Mutating a nanobody against a TfoX N-terminal domain-containing protein

The target was a TfoX N-terminal domain-containing protein from a Deltaproteobacteria bacterium.

Target sequence: MSEPSPEVIAAFETALPEDDRVEQKKMFGSPCAFVHRQMFFGTFEASIVARVGPERVLALAEQPGMQVFTLAPDKQWDDYVQMDPTTDPAMVAELATEALAWAAALPKKVKRPKKKLRRRRQKASPTG

Starting nanobody, numbered sequentially like the target: EVQLVESGGGLVQPGGSLRLSCAASGVTGRIIGMGWFRQAPGKGREFVATHVSNRRVRRTNYADSVKGRFTISRDNAGNSVYLQMNSLRAEDTAVYYCLFVSLGPGDPVGRDAYWGQGTQVTVSS

A model of the two together, with the target as the first chain:
Amino acid sequence: MSEPSPEVIAAFETALPEDDRVEQKKMFGSPCAFVHRQMFFGTFEASIVARVGPERVLALAEQPGMQVFTLAPDKQWDDYVQMDPTTDPAMVAELATEALAWAAALPKKVKRPKKKLRRRRQKASPTG
Amino acid sequence: EVQLVESGGGLVQPGGSLRLSCAASGVTGRIIGMGWFRQAPGKGREFVATHVSNRRVRRTNYADSVKGRFTISRDNAGNSVYLQMNSLRAEDTAVYYCLFVSLGPGDPVGRDAYWGQGTQVTVSS
Repeated sequence: MSEPSPEVIAAFETALPEDDRVEQKKMFGSPCAFVHRQMFFGTFEASIVARVGPERVLALAEQPGMQVFTLAPDKQWDDYVQMDPTTDPAMVAELATEALAWAAALPKKVKRPKKKLRRRRQKASPTG
Repeated sequence: EVQLVESGGGLVQPGGSLRLSCAASGVTGRIIGMGWFRQAPGKGREFVATHVSNRRVRRTNYADSVKGRFTISRDNAGNSVYLQMNSLRAEDTAVYYCLFVSLGPGDPVGRDAYWGQGTQVTVSS
């Protein structure tokens, strides 16, 4: 079972910022939070994850119960910290708030125009 | 000053029931979460049940090990949270702690967490 446990969900919900820019939705069945279309805080299996940037993640990973987020054996997302749901609720909320600020400062994601397959293909420059 | 007092613990036989209470006083700001955790000797603190009620979520969550046997409830007027524990088993033996989480005054994202002192529940023949 890869579904988040009730404990993980409770920890996420308790820490979820009430900022109006925040959008909550599920990613593959796991509750997650977004700002400016950027994920910053969420759940993954038995863990809570927060996007605080790679330098902050490395510092946090020195603490017990925290580590660099590993999506798959060969796949780490260096800007996310992964934490145990038994982490003190105040600390989880502090990291969620930090993650919100960090992600909100990122350049907004640019939707690339999808060309309908009209009769001709054009070269498109991938620009953000 | 915030004070949390748990009560209602004790010694019961397997299959018995207990009702835990936790009364909070002095909490400033808006209470957005309340719950129960437990700790057996030599083990880490374990999630039991929470109720979260904030602008985005209104939800009660239970650990799988207690679902169907335990019920969390609250008294908004008294700032109290309760845990009705039915069909108790030996593995429910632990010190039970209540938790309150509030928003700090004037801080829409900050959280304060307050833990009670604990109440012993012992399930034994």

All structures and outcomes here are computed predictions, and none has been tested by experiment.

For the binder carrying V52Y, in CDR2, association with the target was predicted to be strongly disfavored relative to the starting design, the first incumbent. Val52 had packed against Glu13 and Thr14 on a target helix, whereas the tyrosine variant could not be placed on the target with confidence. The aromatic ring was probably too bulky for a position so close to the helix.

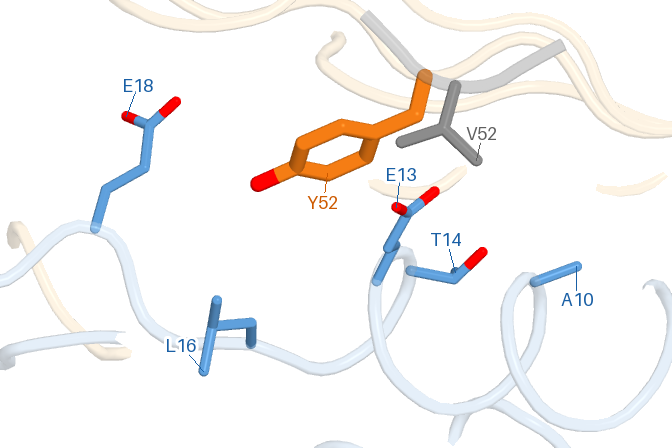
V52Y is shown near target Glu13 and Thr14, with the old side chain gray, the new one orange and the target's residues blue. In every panel, a dashed line is a polar contact in that particular model; the text follows the consensus of the predictions, so the two can differ.

For modelled binding, R56Y in CDR2 was highly beneficial, and this variant became the incumbent. Arg56 had lain against Leu16 and Val22 of a target loop, hydrogen bonding to the backbone of Pro17, Asp19 and Val22. Tyr56 gave up the Val22 bond but kept the rest and extended the packing to Pro17 and Glu18. Elsewhere, binder Pro108 gained a backbone hydrogen bond with target Glu18, while binder Arg55 lost a bond to that residue's backbone and binder Val52 left target Thr14. A rigid ring with a hydroxyl plausibly covered this loop better than a flexible arginine while still serving its polar backbone.

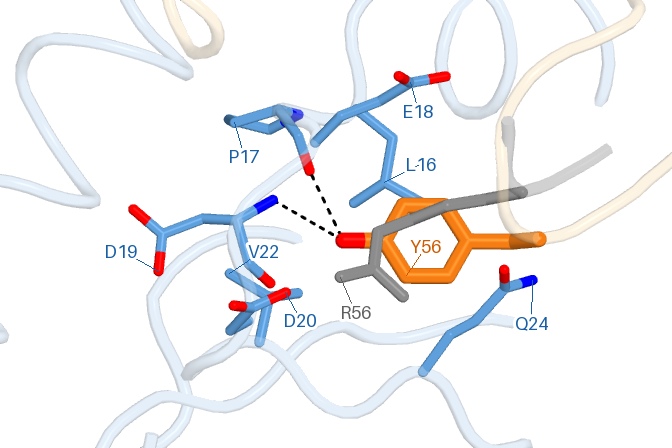
R56Y is shown beside target Leu16, Pro17, Glu18, Asp19 and Val22.

Predicted affinity after N54A stood far below that of the incumbent. In CDR2, Asn54 had hydrogen bonded to the backbone of target Glu13 and packed against Glu18. Alanine, with no polar side-chain group, only grazed Glu18. Nearby, binder Tyr56 lost its packing with target Leu16 and Glu18 and its bond to Pro17, so the cost may have come partly from unsettling that neighbor.

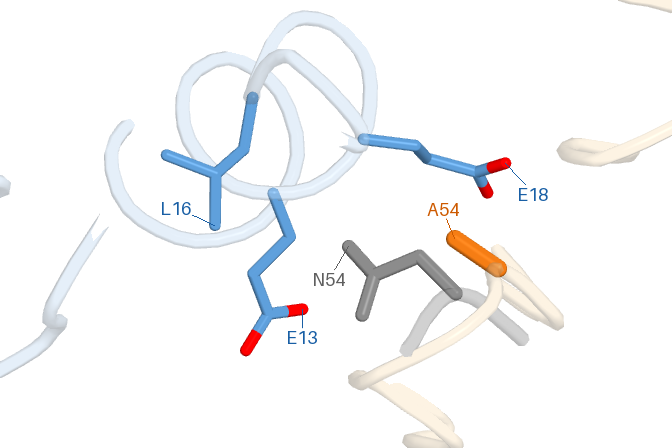
N54A is shown with target Glu13, Leu16 and Glu18.

The computed effect of V52K on binding was severely detrimental. Val52 had rested against target Glu13, and with lysine no reliable complex emerged. Although a positive charge beside a glutamate looks attractive, the position probably had too little room for so long a side chain.

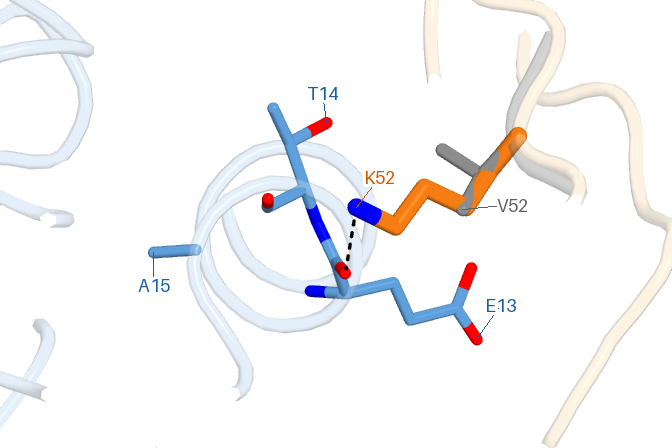
V52K is shown with target Glu13, Thr14 and Ala15.

With R30H in CDR1, the predicted association was disfavored relative to the incumbent. Arg30 had formed a salt bridge with target Glu18, while His30 made no lasting contact. Histidine is shorter and mostly uncharged at neutral pH, so it likely lacked both the reach and the charge for this pairing.

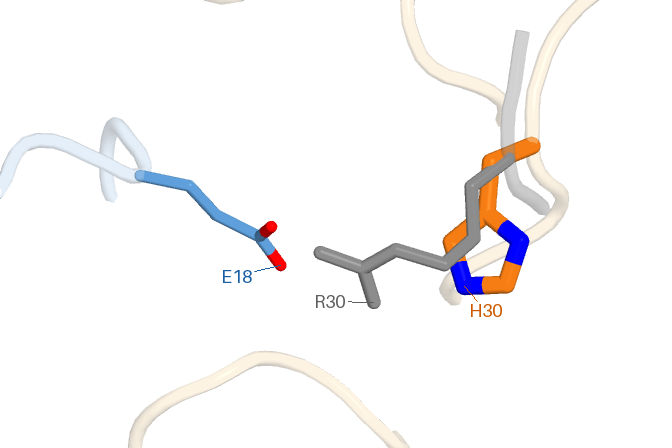
R30H is shown with target Glu18.

V109N, in CDR3, was predicted to benefit binding and was carried into a new incumbent. Val109 had packed against target Pro17, Asp19, Thr97 and Leu100. Asn109 let go of Asp19 and Leu100, kept the other packing and a bond from its own backbone to Thr97, and added a hydrogen bond to the Glu18 backbone. Binder Arg111 also gained a bond to the backbone of target Thr14, and binder Asn61 met target Pro6, although packing lapsed between binder Asn54 and target Glu18 and between binder Leu99 and target Pro89. An amide seemed to suit the exposed loop backbone better than a nonpolar group.

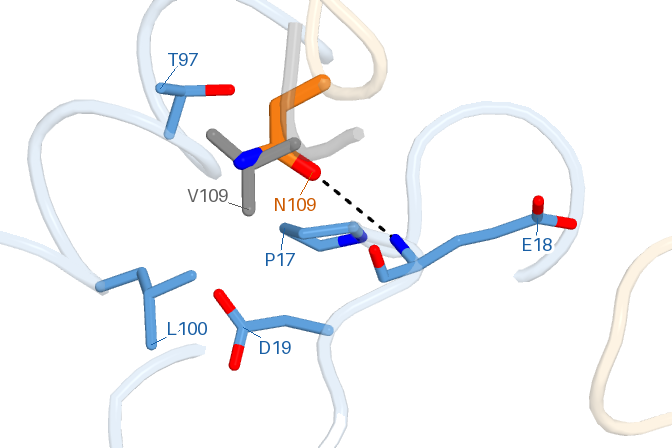
V109N is shown among target Pro17, Glu18, Asp19, Thr97 and Leu100.

Modelled affinity after R30K + V52I + N54Y fell far below the incumbent's. The original binder residues had supplied, respectively, the salt bridge to target Glu18, packing against Glu13 and a bond to the Glu13 backbone. The variant had no dependable binding geometry. Enlarging two neighboring CDR2 residues may have crowded the helix, but no single mutation could be blamed.

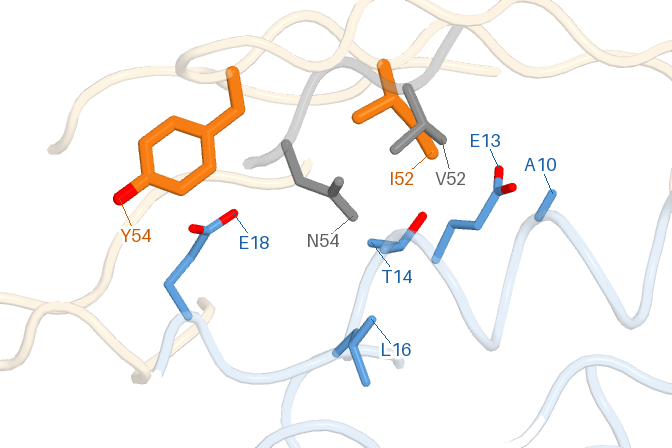
V52I + N54Y is shown near target Ala10, Glu13, Thr14, Leu16 and Glu18.

The predicted effect of V57N, in CDR2, was neutral, and the incumbent stayed. Like valine, Asn57 packed against target Glu13, and it added a hydrogen bond to Gln24 on a target strand. That bond may only have repaid the cost of taking its polar groups away from water.

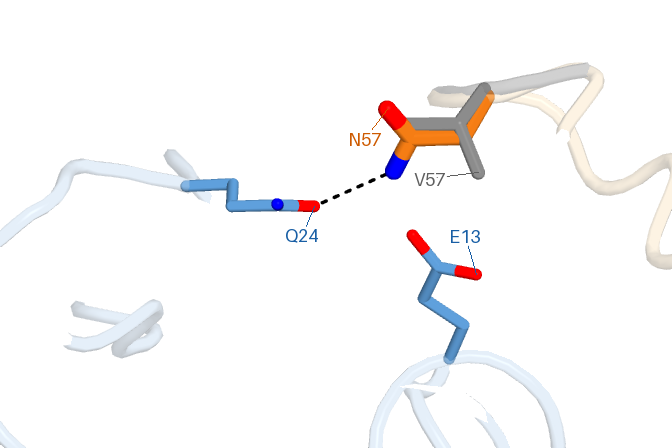
V57N is shown with target Glu13 and Gln24.

For the binder carrying G33S + D107N + A113S, the computed association was favored over the incumbent, and all three mutations were kept. In CDR1, Gly33 had made no steady contact, whereas Ser33 packed against target Thr14 and hydrogen bonded to it. In CDR3, Asn107 just brushed target Thr97, where Asp107 had had no stable partner. Ser113 retained the alanine's packing on target Pro89 and added a hydrogen bond to Asp88, while binder Val101 also reached Pro89. Small hydroxyl groups can find polar partners with little added bulk, and removing a negative charge may have suited this acidic surface, but the gain belonged to the set as a whole.

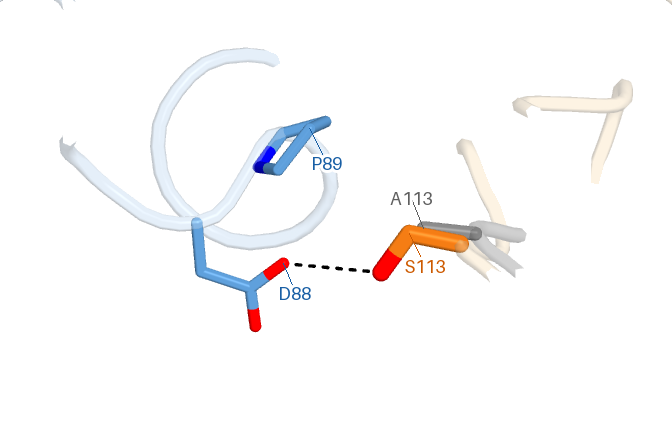
A113S is shown with target Asp88 and Pro89.

For predicted binding, R111L in CDR3 was very harmful. Arg111 had hydrogen bonded to the backbone of target Thr14 and Leu16 and packed against Ala93. Leucine preserved only the packing, and binder Asn109 lost its hold on target Pro17 and Glu18. The arginine's hydrogen-bond donors apparently anchored this part of CDR3 where the target helix gave way to the loop.

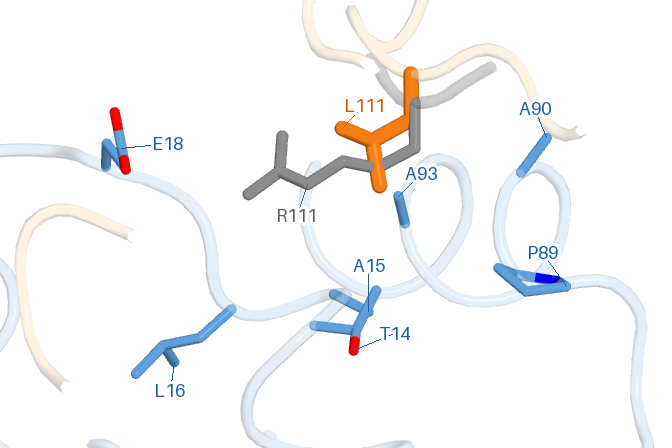
R111L is shown with target Thr14, Leu16 and Ala93 among the surrounding residues.

Computed affinity after R55Y, in CDR2, stood level with that of the incumbent, which was retained. Arg55 had packed against target Glu18, bonded to it through its own backbone and formed a salt bridge with Asp20. Tyr55 kept the Glu18 contacts and replaced the salt bridge with packing and a hydrogen bond to Asp20. The positive charge therefore appeared dispensable.

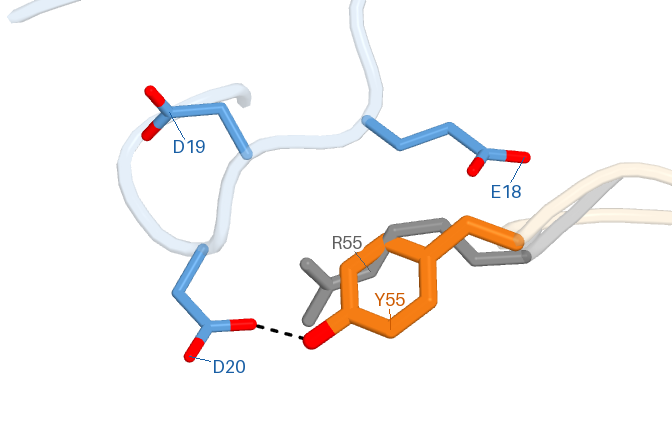
R55Y is shown with target Glu18, Asp19 and Asp20.

The modelled effect of R30D + V52L + Y56T on binding was detrimental. Asp30 lost the salt bridge to target Glu18, and Thr56 kept none of the tyrosine's contacts with the target loop. Leu52 packed against target Thr14 as well as Glu13, and binder Asn54 regained target Glu18, but binder Ile32 and Ser33 lost contact with Thr14. Charge reversal and removal of the ring were both plausible costs, though they could not be separated. Leucine at 52 still allowed a complex, so that position did not exclude every larger residue.

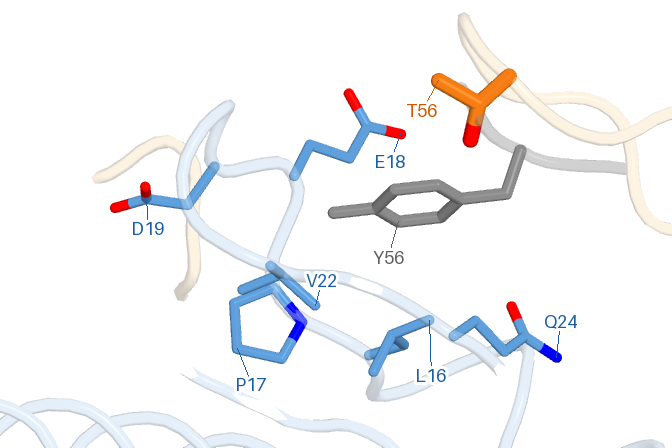
Y56T is shown beside target Leu16, Pro17, Glu18, Asp19 and Val22.

With N54S, the predicted association was on par with the incumbent, so asparagine remained. Ser54 lost the hydrogen bond to the backbone of target Glu13 and made only glancing contact with Glu18. Alanine had looked much the same yet fared far worse, albeit in an earlier incumbent. The contacts did not explain the difference, and that bond alone could not account for it.

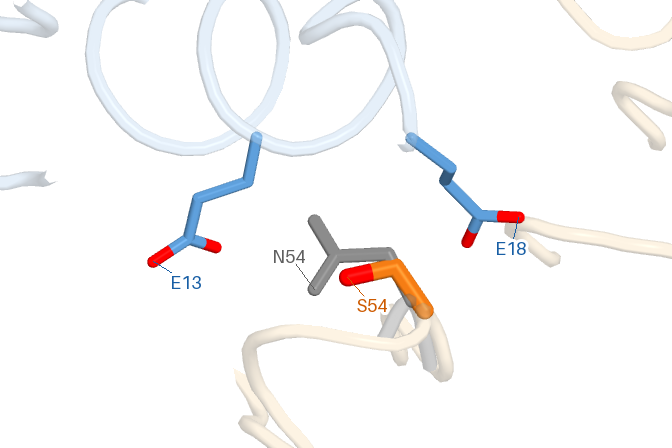
N54S is shown with target Glu13 and Glu18.

R111S was predicted to be deeply harmful to binding. Serine was presumably too short to reproduce the arginine's bonds to the backbone of target Thr14 and Leu16 or its packing on Ala93, and no trustworthy complex was obtained. Together with the leucine variant, this suggested that the position needed both length and hydrogen-bond donors.

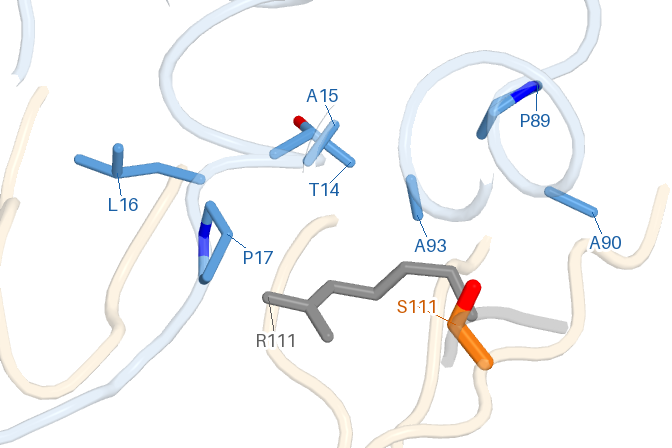
R111S is shown with the variant laid onto the earlier design's pose, near target Thr14, Leu16 and Ala93.

Expected affinity after R55L stood level with the incumbent's, and the mutation was not kept. Leu55 lost the salt bridge to target Asp20 but preserved the packing and its own backbone bond to Glu18. Arginine, tyrosine and leucine all shared those Glu18 contacts, which probably mattered more than any link to Asp20.

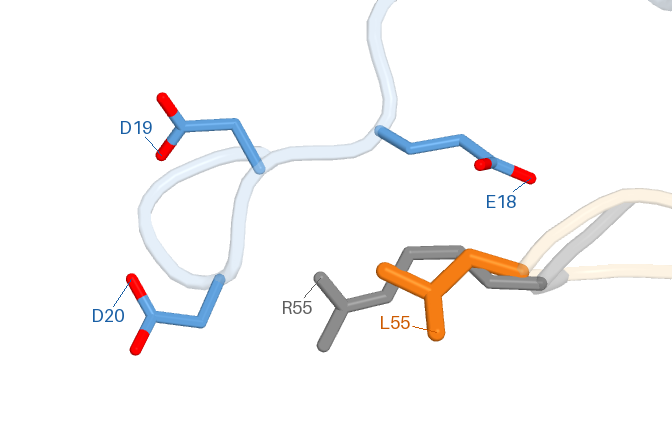
R55L is shown with target Glu18, Asp19 and Asp20.

The best design overall carried G33S + R56Y + D107N + V109N + A113S. It had a confidently modelled interface and was predicted to bind far better than the starting nanobody.

Final sequence: EVQLVESGGGLVQPGGSLRLSCAASGVTGRIISMGWFRQAPGKGREFVATHVSNRYVRRTNYADSVKGRFTISRDNAGNSVYLQMNSLRAEDTAVYYCLFVSLGPGNPNGRDSYWGQGTQVTVSS

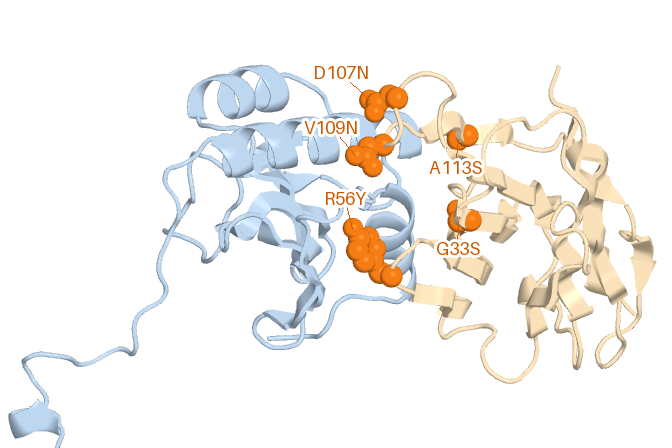
The whole final complex is shown with the target pale blue, the binder pale orange and the side chains that differ from the start as orange spheres.

The predictions favored a binder that gripped the target helix around Glu13 and Thr14 and satisfied the backbone of the following loop. On the binder, that meant arginine at 111 for the Thr14 and Leu16 backbone, tyrosine at 56 across the loop, asparagine at 109 for the Glu18 backbone, and arginine at 30 for the Glu18 carboxylate. Compact valine suited 52, and a small polar residue, asparagine or serine, suited 54. Serines at 33 and 113, facing target Thr14 and Asp88, were favored as a group with Asn107. Binder Phe47, Thr50, Arg59 and Asn61 also contacted the helix but were never varied, while positions 55 and 57 tolerated the changes tried. The predictions argued against tyrosine or lysine at 52, alanine at 54, histidine at 30 and, emphatically, leucine or serine at 111.